User: The target is ArsD, an arsenite efflux transporter metallochaperone from Clostridia, and the binder is a nanobody.

Target: MKKLDVYEPAMCCSTGVCGPSVDPKLVQFAQDVRWLEAQGATVNRYNLAQSLQAFADSSLIRAALEKEGNKALPAFVMNDAILLKGRYPSRDELAQWFGIGM

Starting design: EVQLVESGGGLVQAGGSLRLSCAASGFDLDKSISTWYRQAPGKEREWVAAIFGRKFITYADSVKGRFTISRDNSKNTVYLQMNSLKPEDTAVYYCNVFRLGGSSASNSYWGQGTQVTVSS

Predicted starting complex, target first:
Amino acid sequence: MKKLDVYEPAMCCSTGVCGPSVDPKLVQFAQDVRWLEAQGATVNRYNLAQSLQAFADSSLIRAALEKEGNKALPAFVMNDAILLKGRYPSRDELAQWFGIGM
Amino acid sequence: EVQLVESGGGLVQAGGSLRLSCAASGFDLDKSISTWYRQAPGKEREWVAAIFGRKFITYADSVKGRFTISRDNSKNTVYLQMNSLKPEDTAVYYCNVFRLGGSSASNSYWGQGTQVTVSS
Repeated sequence: MKKLDVYEPAMCCSTGVCGPSVDPKLVQFAQDVRWLEAQGATVNRYNLAQSLQAFADSSLIRAALEKEGNKALPAFVMNDAILLKGRYPSRDELAQWFGIGM
Repeated sequence: EVQLVESGGGLVQAGGSLRLSCAASGFDLDKSISTWYRQAPGKEREWVAAIFGRKFITYADSVKGRFTISRDNSKNTVYLQMNSLKPEDTAVYYCNVFRLGGSSASNSYWGQGTQVTVSS
């Protein structure tokens, strides 16, 4: 099954709910990740604040950050290629990347 | 041999400013991801800021607009300018650098820490 590596800006949590704060895009993405995982997909999420080593280890992400700075995040990597930068994908885009019929 | 030496901590009143320095030897900071972390007594370490290259600079929400990370390549030193300090900023501040090189995994190095105390 295909693996998606997600490199995200620093945030207090990946769910989009941090105490009283709610980020609808992160809430939707967290649901979409669960949906992908239910299909057998592997999704690895790397938060800059908690997983800085993963950023340092990826020459692909380092190059994107060097060229575009913060605008390169979030970045979505599959098969050693960045599929999307700077925004979260829709569920339809995720389904397309994983070859999942909707 | 890699060494990181932090300095610039101290006691300051709320609303005051301090500038922390992290001087590196044994490798070039301009090819490294440089970060600041802080840890208050009894709390987990908290990421504060990161700088990489010329375009990637990012901050924790709790310090945005008050703290500025920068790097002086001629002195091989990364800085954290801390303005509008609050008692909540009281912590030991650590420089953490991820050295990038070769085909092996990045190496992470830590400074000794410098105490920042903000009184009300």

How does this design sit?

Model: The structures and binding changes here are computed, not measured. Numbering is sequential along each chain, without an antibody scheme.

In the binder's CDR2, F56 nestles among target L48, L65, G69, N70 and L73, while F52 lies against target R62, L65 and E66. Binder K55 and I57 hydrogen-bond to target K67 and N70. CDR1's I33 and T35 and CDR3's F98 gather around target L52. Binder L100 meets target R62, and framework W47 covers target A10 and A49.

User: Evaluate the effect of A105→P on affinity.

Model: A105, in CDR3, grazes target D57. Predicted affinity increases, making this the current lead. Proline only brushes target Q53, so contacts explain little; it may stiffen the loop.

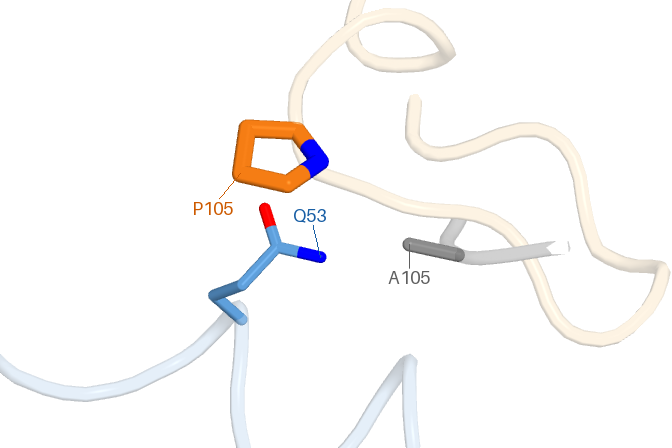
A105→P near target Q53, with the old binder overlaid on the new pose (old side chain gray, new orange, target blue). In every panel, a dashed line is a polar contact in that particular model; the description keeps to bonds found in a majority of the models.

User: What happens to binding in the F52→I/I57→H variant?

Model: F52 rests on target R62, L65 and E66, and I57's backbone bonds to target N70. Binding likely goes down. Isoleucine keeps only L65, and histidine hardly reaches N70. Either loss could be responsible.

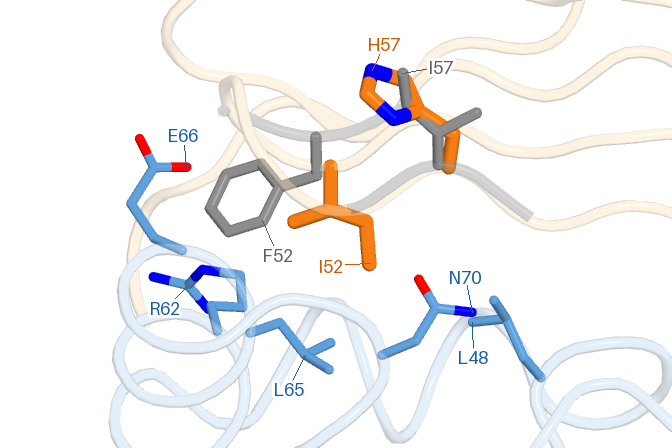
F52→I/I57→H with target L48, R62, L65, E66 and N70.

User: Does F56→E improve recognition of the target?

Model: F56 sits among target L48, L65, G69, N70 and L73. No, predicted recognition worsens sharply, and no reliable pose emerges. A charged carboxylate probably suits this leucine-rich site poorly.

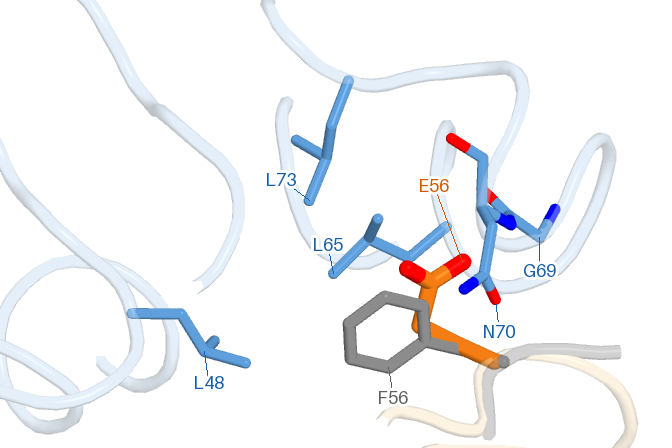
F56→E laid onto the earlier pose, with target L48, L65, G69, N70 and L73.

User: Evaluate the effect of K55→L/S103→Y.

Model: K55 bonds to target K67's backbone and touches E68; binder S103 has no lasting contact. Predicted affinity decreases. Leucine lies against K67 and E68, the tyrosine finds no steady partner, and binder W47 loses target L48. The missing hydrogen bond is a plausible cause.

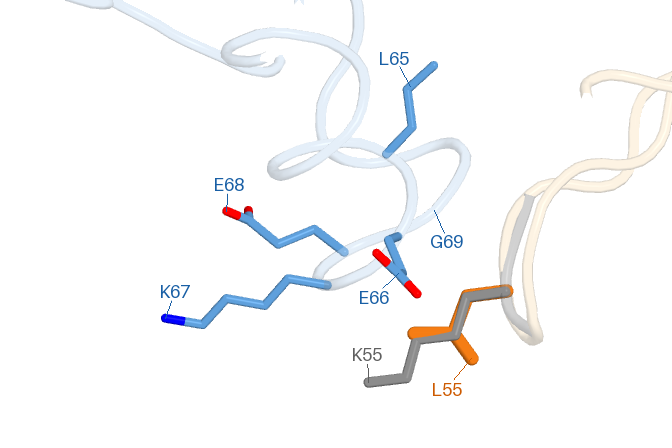
K55→L with target L65, E66, K67, E68 and G69.

User: What happens to binding with F56→L/P105→T?

Model: F56 occupies the target's leucine-rich site, and P105 skims target Q53. Binding likely drops steeply, with no dependable pose. Leucine may be too small to replace the ring, though removing the proline could also contribute.

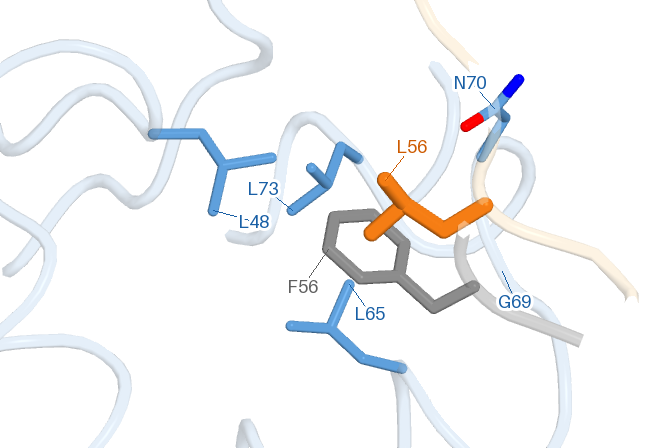
F56→L with target L48, L65, G69, N70 and L73.

User: Does F52→Q improve recognition?

Model: F52 covers target R62, L65 and E66. No, modelled recognition is far worse, and the pose is uncertain. L65 and the carbon stems of its charged neighbors probably prefer a nonpolar partner to an amide.

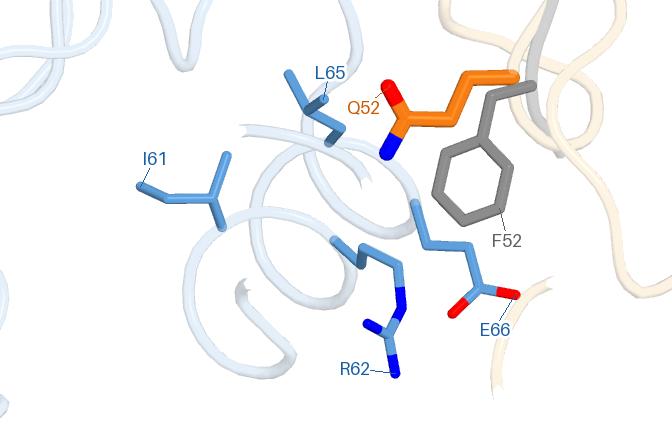
F52→Q laid onto the earlier pose, with target I61, R62, L65 and E66.

User: Evaluate the effect of F52→L/L100→Y.

Model: F52 meets target R62, L65 and E66, and L100 meets target A56 and R62. Predicted affinity increases, and both substitutions join P105 in the current lead. Each new residue keeps those partners. Binder I33 gains target F55, while binder K55 and F98 lose target E68 and A56, respectively. Leucine may fit more easily, or tyrosine's ring may suit the arginine; their effects are not separated.

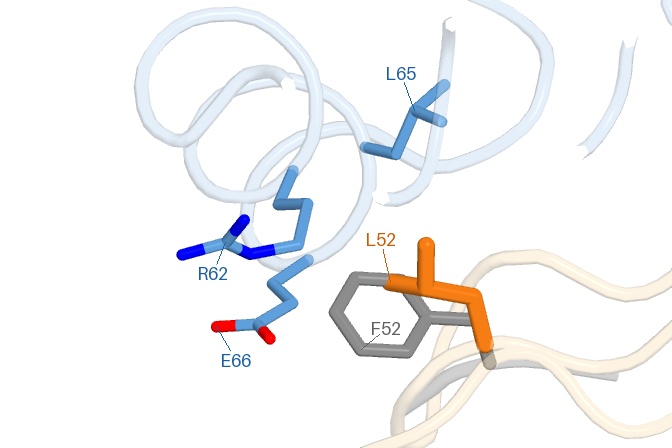
F52→L with target R62, L65 and E66.

User: What happens to binding with Y100→E/S103→Y?

Model: Y100 leans on target A56 and R62, and S103 grazes target D57. Binding likely falls a long way. Glutamate forms a salt bridge with R62 but leaves A56, while the new tyrosine rests on D57. The charge pair may be a poor substitute for ring packing.

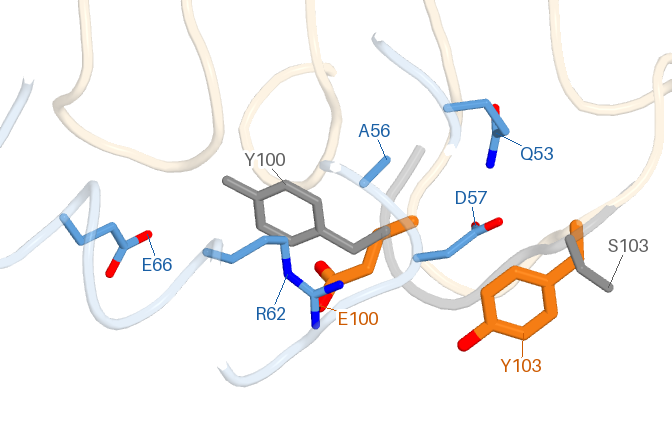
Y100→E/S103→Y with target Q53, A56, D57, R62 and E66.

User: Does G101→V improve recognition?

Model: G101 shares a backbone hydrogen bond with target A56. No, predicted recognition is essentially unaffected, so glycine stays. Valine makes no steady contact, and binder Y100 trades A56 for a hydrogen bond to target E66. Binder F98 and S106 pick up A56, so gains and losses may cancel.

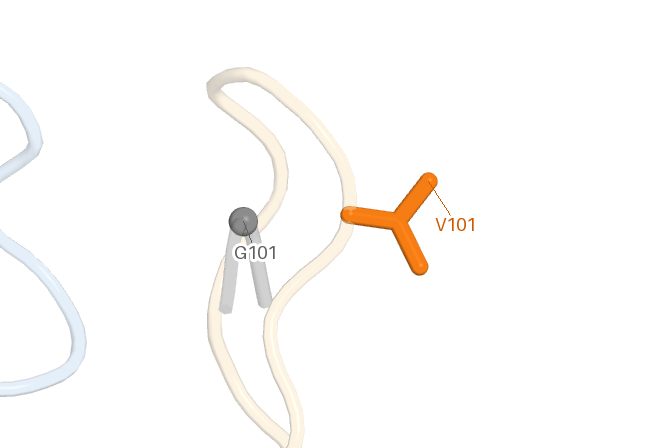
G101→V, with the old binder overlaid on the new pose.

User: Evaluate the effect of L52→F/T58→S.

Model: Binder L52 contacts target R62, L65 and E66; T58 lightly touches target L48 and N70. Predicted affinity decreases. Phenylalanine keeps the same partners, serine grazes target A10 and L48, and binder Y100 loses target A56. The larger ring may crowd Y100, or threonine's methyl may matter.

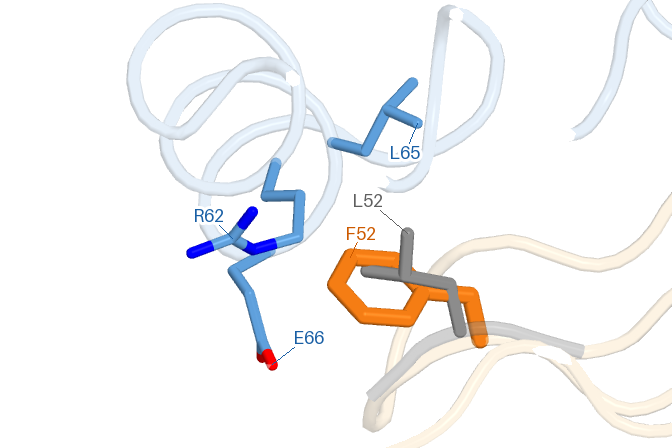
Binder L52→F with target R62, L65 and E66.

User: What happens to binding with K55→E?

Model: K55 lies along target E66 and K67, bonding to the latter's backbone. Binding likely goes down. Glutamate keeps only E66, although binder S106 gains a hydrogen bond to target D57. Its side chain cannot donate lysine's bond and may be repelled by nearby target glutamates.

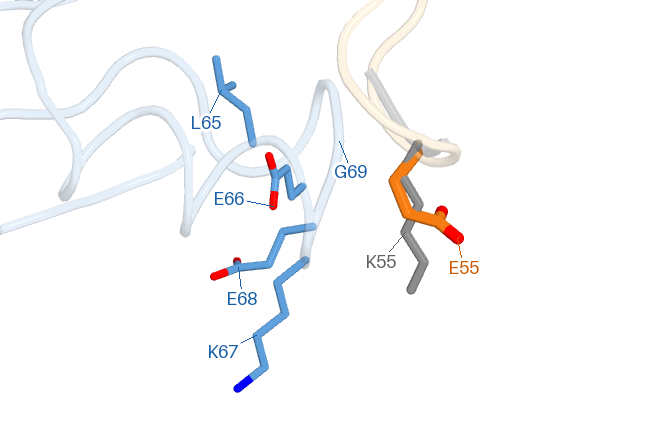
K55→E with target L65, E66, K67, E68 and G69.

User: Does I33→W improve recognition?

Model: I33 sits against target L52, F55 and A56. No, predicted recognition worsens greatly. Tryptophan also reaches target R62 and L65, but binder L52 shifts from target L65 and E66 toward target L52, which binder T35 loses. The bulky ring probably displaces its neighbors.

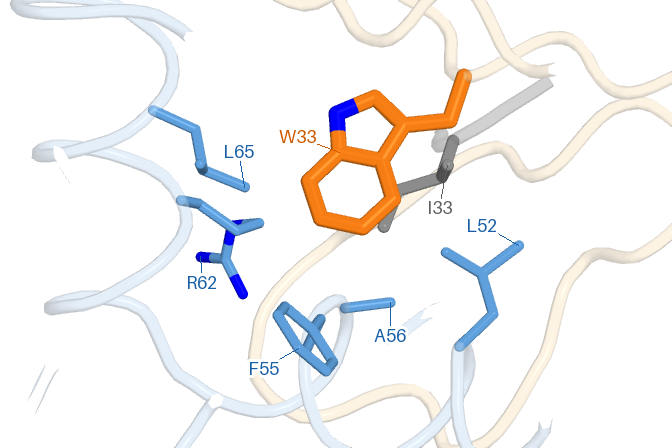
I33→W with target L52, F55, A56, R62 and L65.

User: Evaluate the effect of L52→P/Y100→R.

Model: Binder L52 covers target R62, L65 and E66, and Y100 covers target A56 and R62. Predicted affinity decreases sharply, leaving no trustworthy pose. Proline could distort CDR2, and arginine could repel R62.

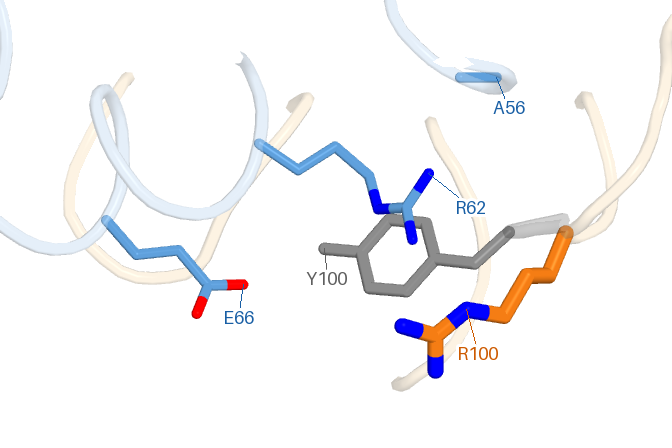
Y100→R with target A56, R62 and E66.

User: What happens to binding with Y100→F/S108→D?

Model: Y100 rests on target A56 and R62, while CDR3's S108 just reaches target Q53. Binding likely goes far down. Phenylalanine retains only R62, and aspartate has no steady partner. The hydroxyl may help position the ring, or the added charge may disturb the loop.

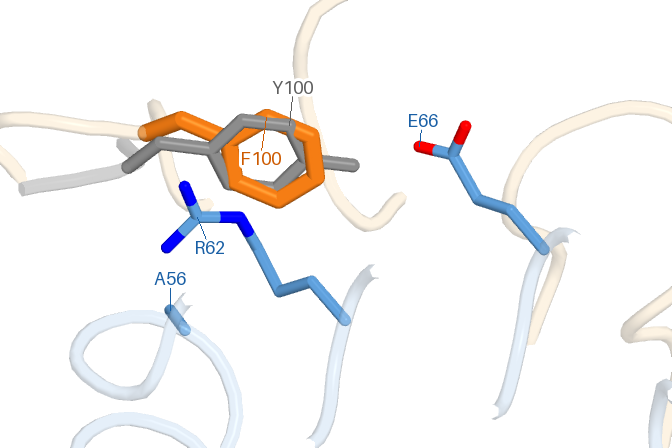
Y100→F with target A56, R62 and E66.

User: Does I57→Q/S104→T improve recognition?

Model: I57's backbone bonds to target N70, and CDR3's S104 brushes target Q53. Yes, predicted recognition improves, and both substitutions enter the current lead. Glutamine preserves the bond, T104 has no lasting contact, and binder T58 settles against target L48. CDR2 may seat better, but the contacts offer no clear explanation.

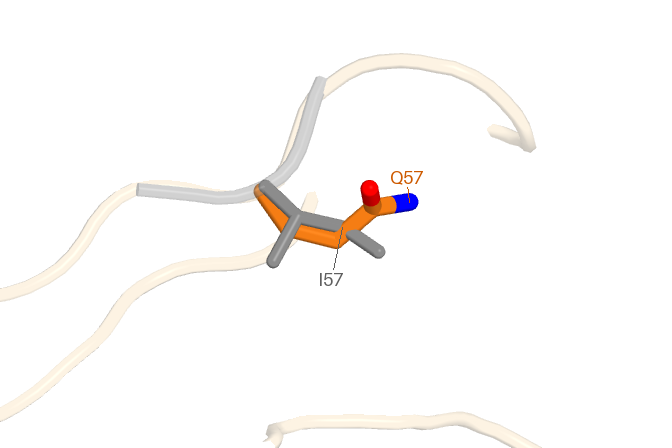
I57→Q, with no target residue near enough to draw.

User: Evaluate the effect of Y100→L/S106→Q.

Model: Y100 touches target A56 and R62, and CDR3's S106 hydrogen-bonds to target Q53. Predicted affinity decreases greatly. Leucine keeps only R62, and binder F98 takes up A56. Neither the new glutamine nor binder R99 retains a bond to Q53, which suggests a loosened CDR3.

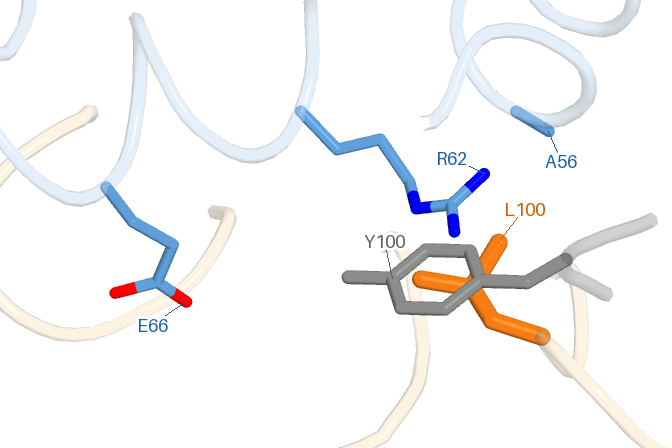
Y100→L with target A56, R62 and E66.

User: What happens to binding with F98→I/Y100→L?

Model: F98 lies on target L52 and Q53, and Y100 on target A56 and R62. Binding likely goes down. Isoleucine swaps Q53 for A56, and leucine keeps tyrosine's partners. Binder I33 loses target F55, and binder R99 its bond to Q53. The smaller side chains may fill this surface less well.

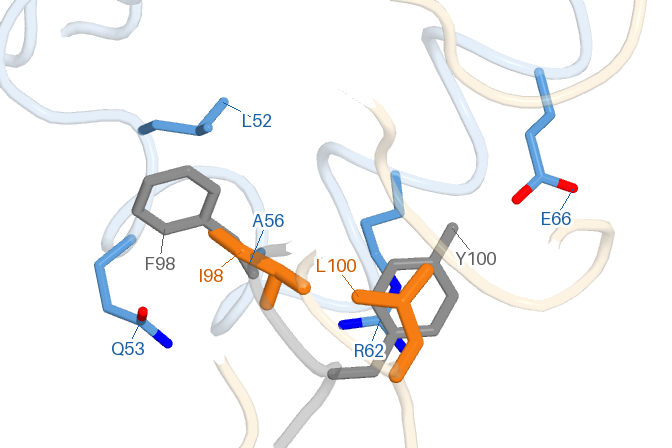
F98→I/Y100→L with target L52, Q53, A56, R62 and E66.

User: Does T58→A/Y100→L improve recognition?

Model: T58 presses against target L48, and Y100 against target A56 and R62. No, predicted recognition worsens. Alanine only skims target L48 and N70, while leucine holds A56 and R62. Binder I33 and R99 again lose target F55 and Q53, though binder S106 makes new hydrogen bonds to Q53 and A56. Thinner packing may outweigh those bonds.

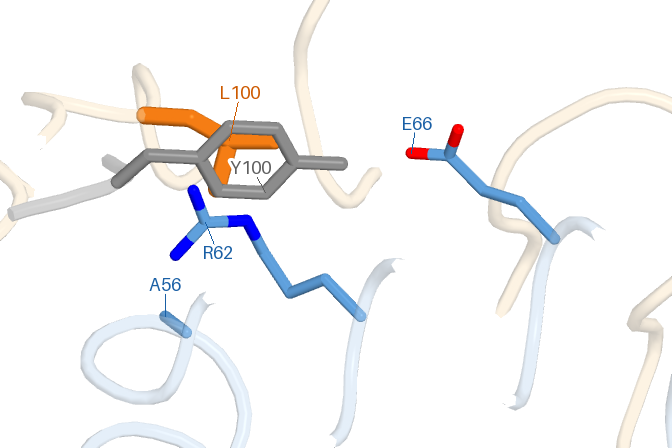
Y100→L beside target A56, R62 and E66.

User: Evaluate the effect of K55→Y/Y100→L.

Model: K55 touches target E66 and bonds to K67's backbone; Y100 meets target A56 and R62. Predicted affinity decreases steeply. Y55 keeps only E66, and L100 only R62. Binder F98 gains A56, but binder W47 and R99 lose target L48 and Q53. Weakening CDR2 and CDR3 together may explain the size of the drop.

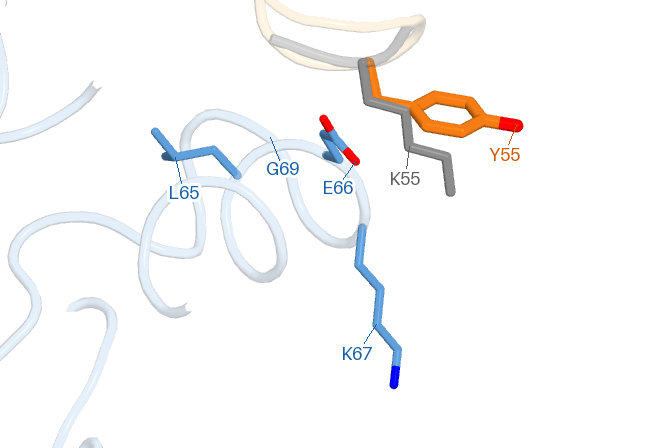
K55→Y with target L65, E66, K67 and G69.

User: Which design comes out best?

Model: The one carrying F52→L/I57→Q/L100→Y/S104→T/A105→P. It is predicted to bind far better than the start, with a confidently modelled interface.

Final design: EVQLVESGGGLVQAGGSLRLSCAASGFDLDKSISTWYRQAPGKEREWVAAILGRKFQTYADSVKGRFTISRDNSKNTVYLQMNSLKPEDTAVYYCNVFRYGGSTPSNSYWGQGTQVTVSS

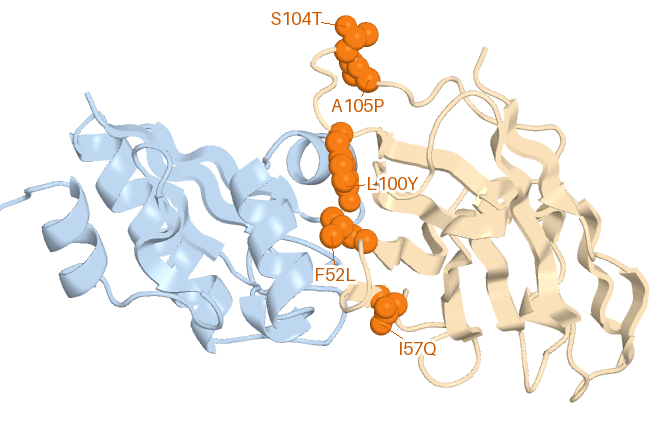
The final complex, with the target pale blue, the binder pale orange and the changed side chains as orange spheres.

User: What does this target want from a binder?

Model: The predictions favor a fitted nonpolar core: phenylalanine at binder position 56 among the target's leucines, leucine at 52 against the R62–E66 helix, and compact isoleucine at 33. They also favor tyrosine at 100 against target R62 and, more tentatively, phenylalanine at 98, though neither position is ever changed alone.

Around that core, they favor lysine at binder 55 to donate a hydrogen bond, proline at 105, the Q57/T104 pair, and preserved bonds to target Q53 and N70. They argue against glutamate at binder 55 or 56, a polar amide at 52, a bulky ring at 33, and combinations that remove Y100, even when new contacts appear.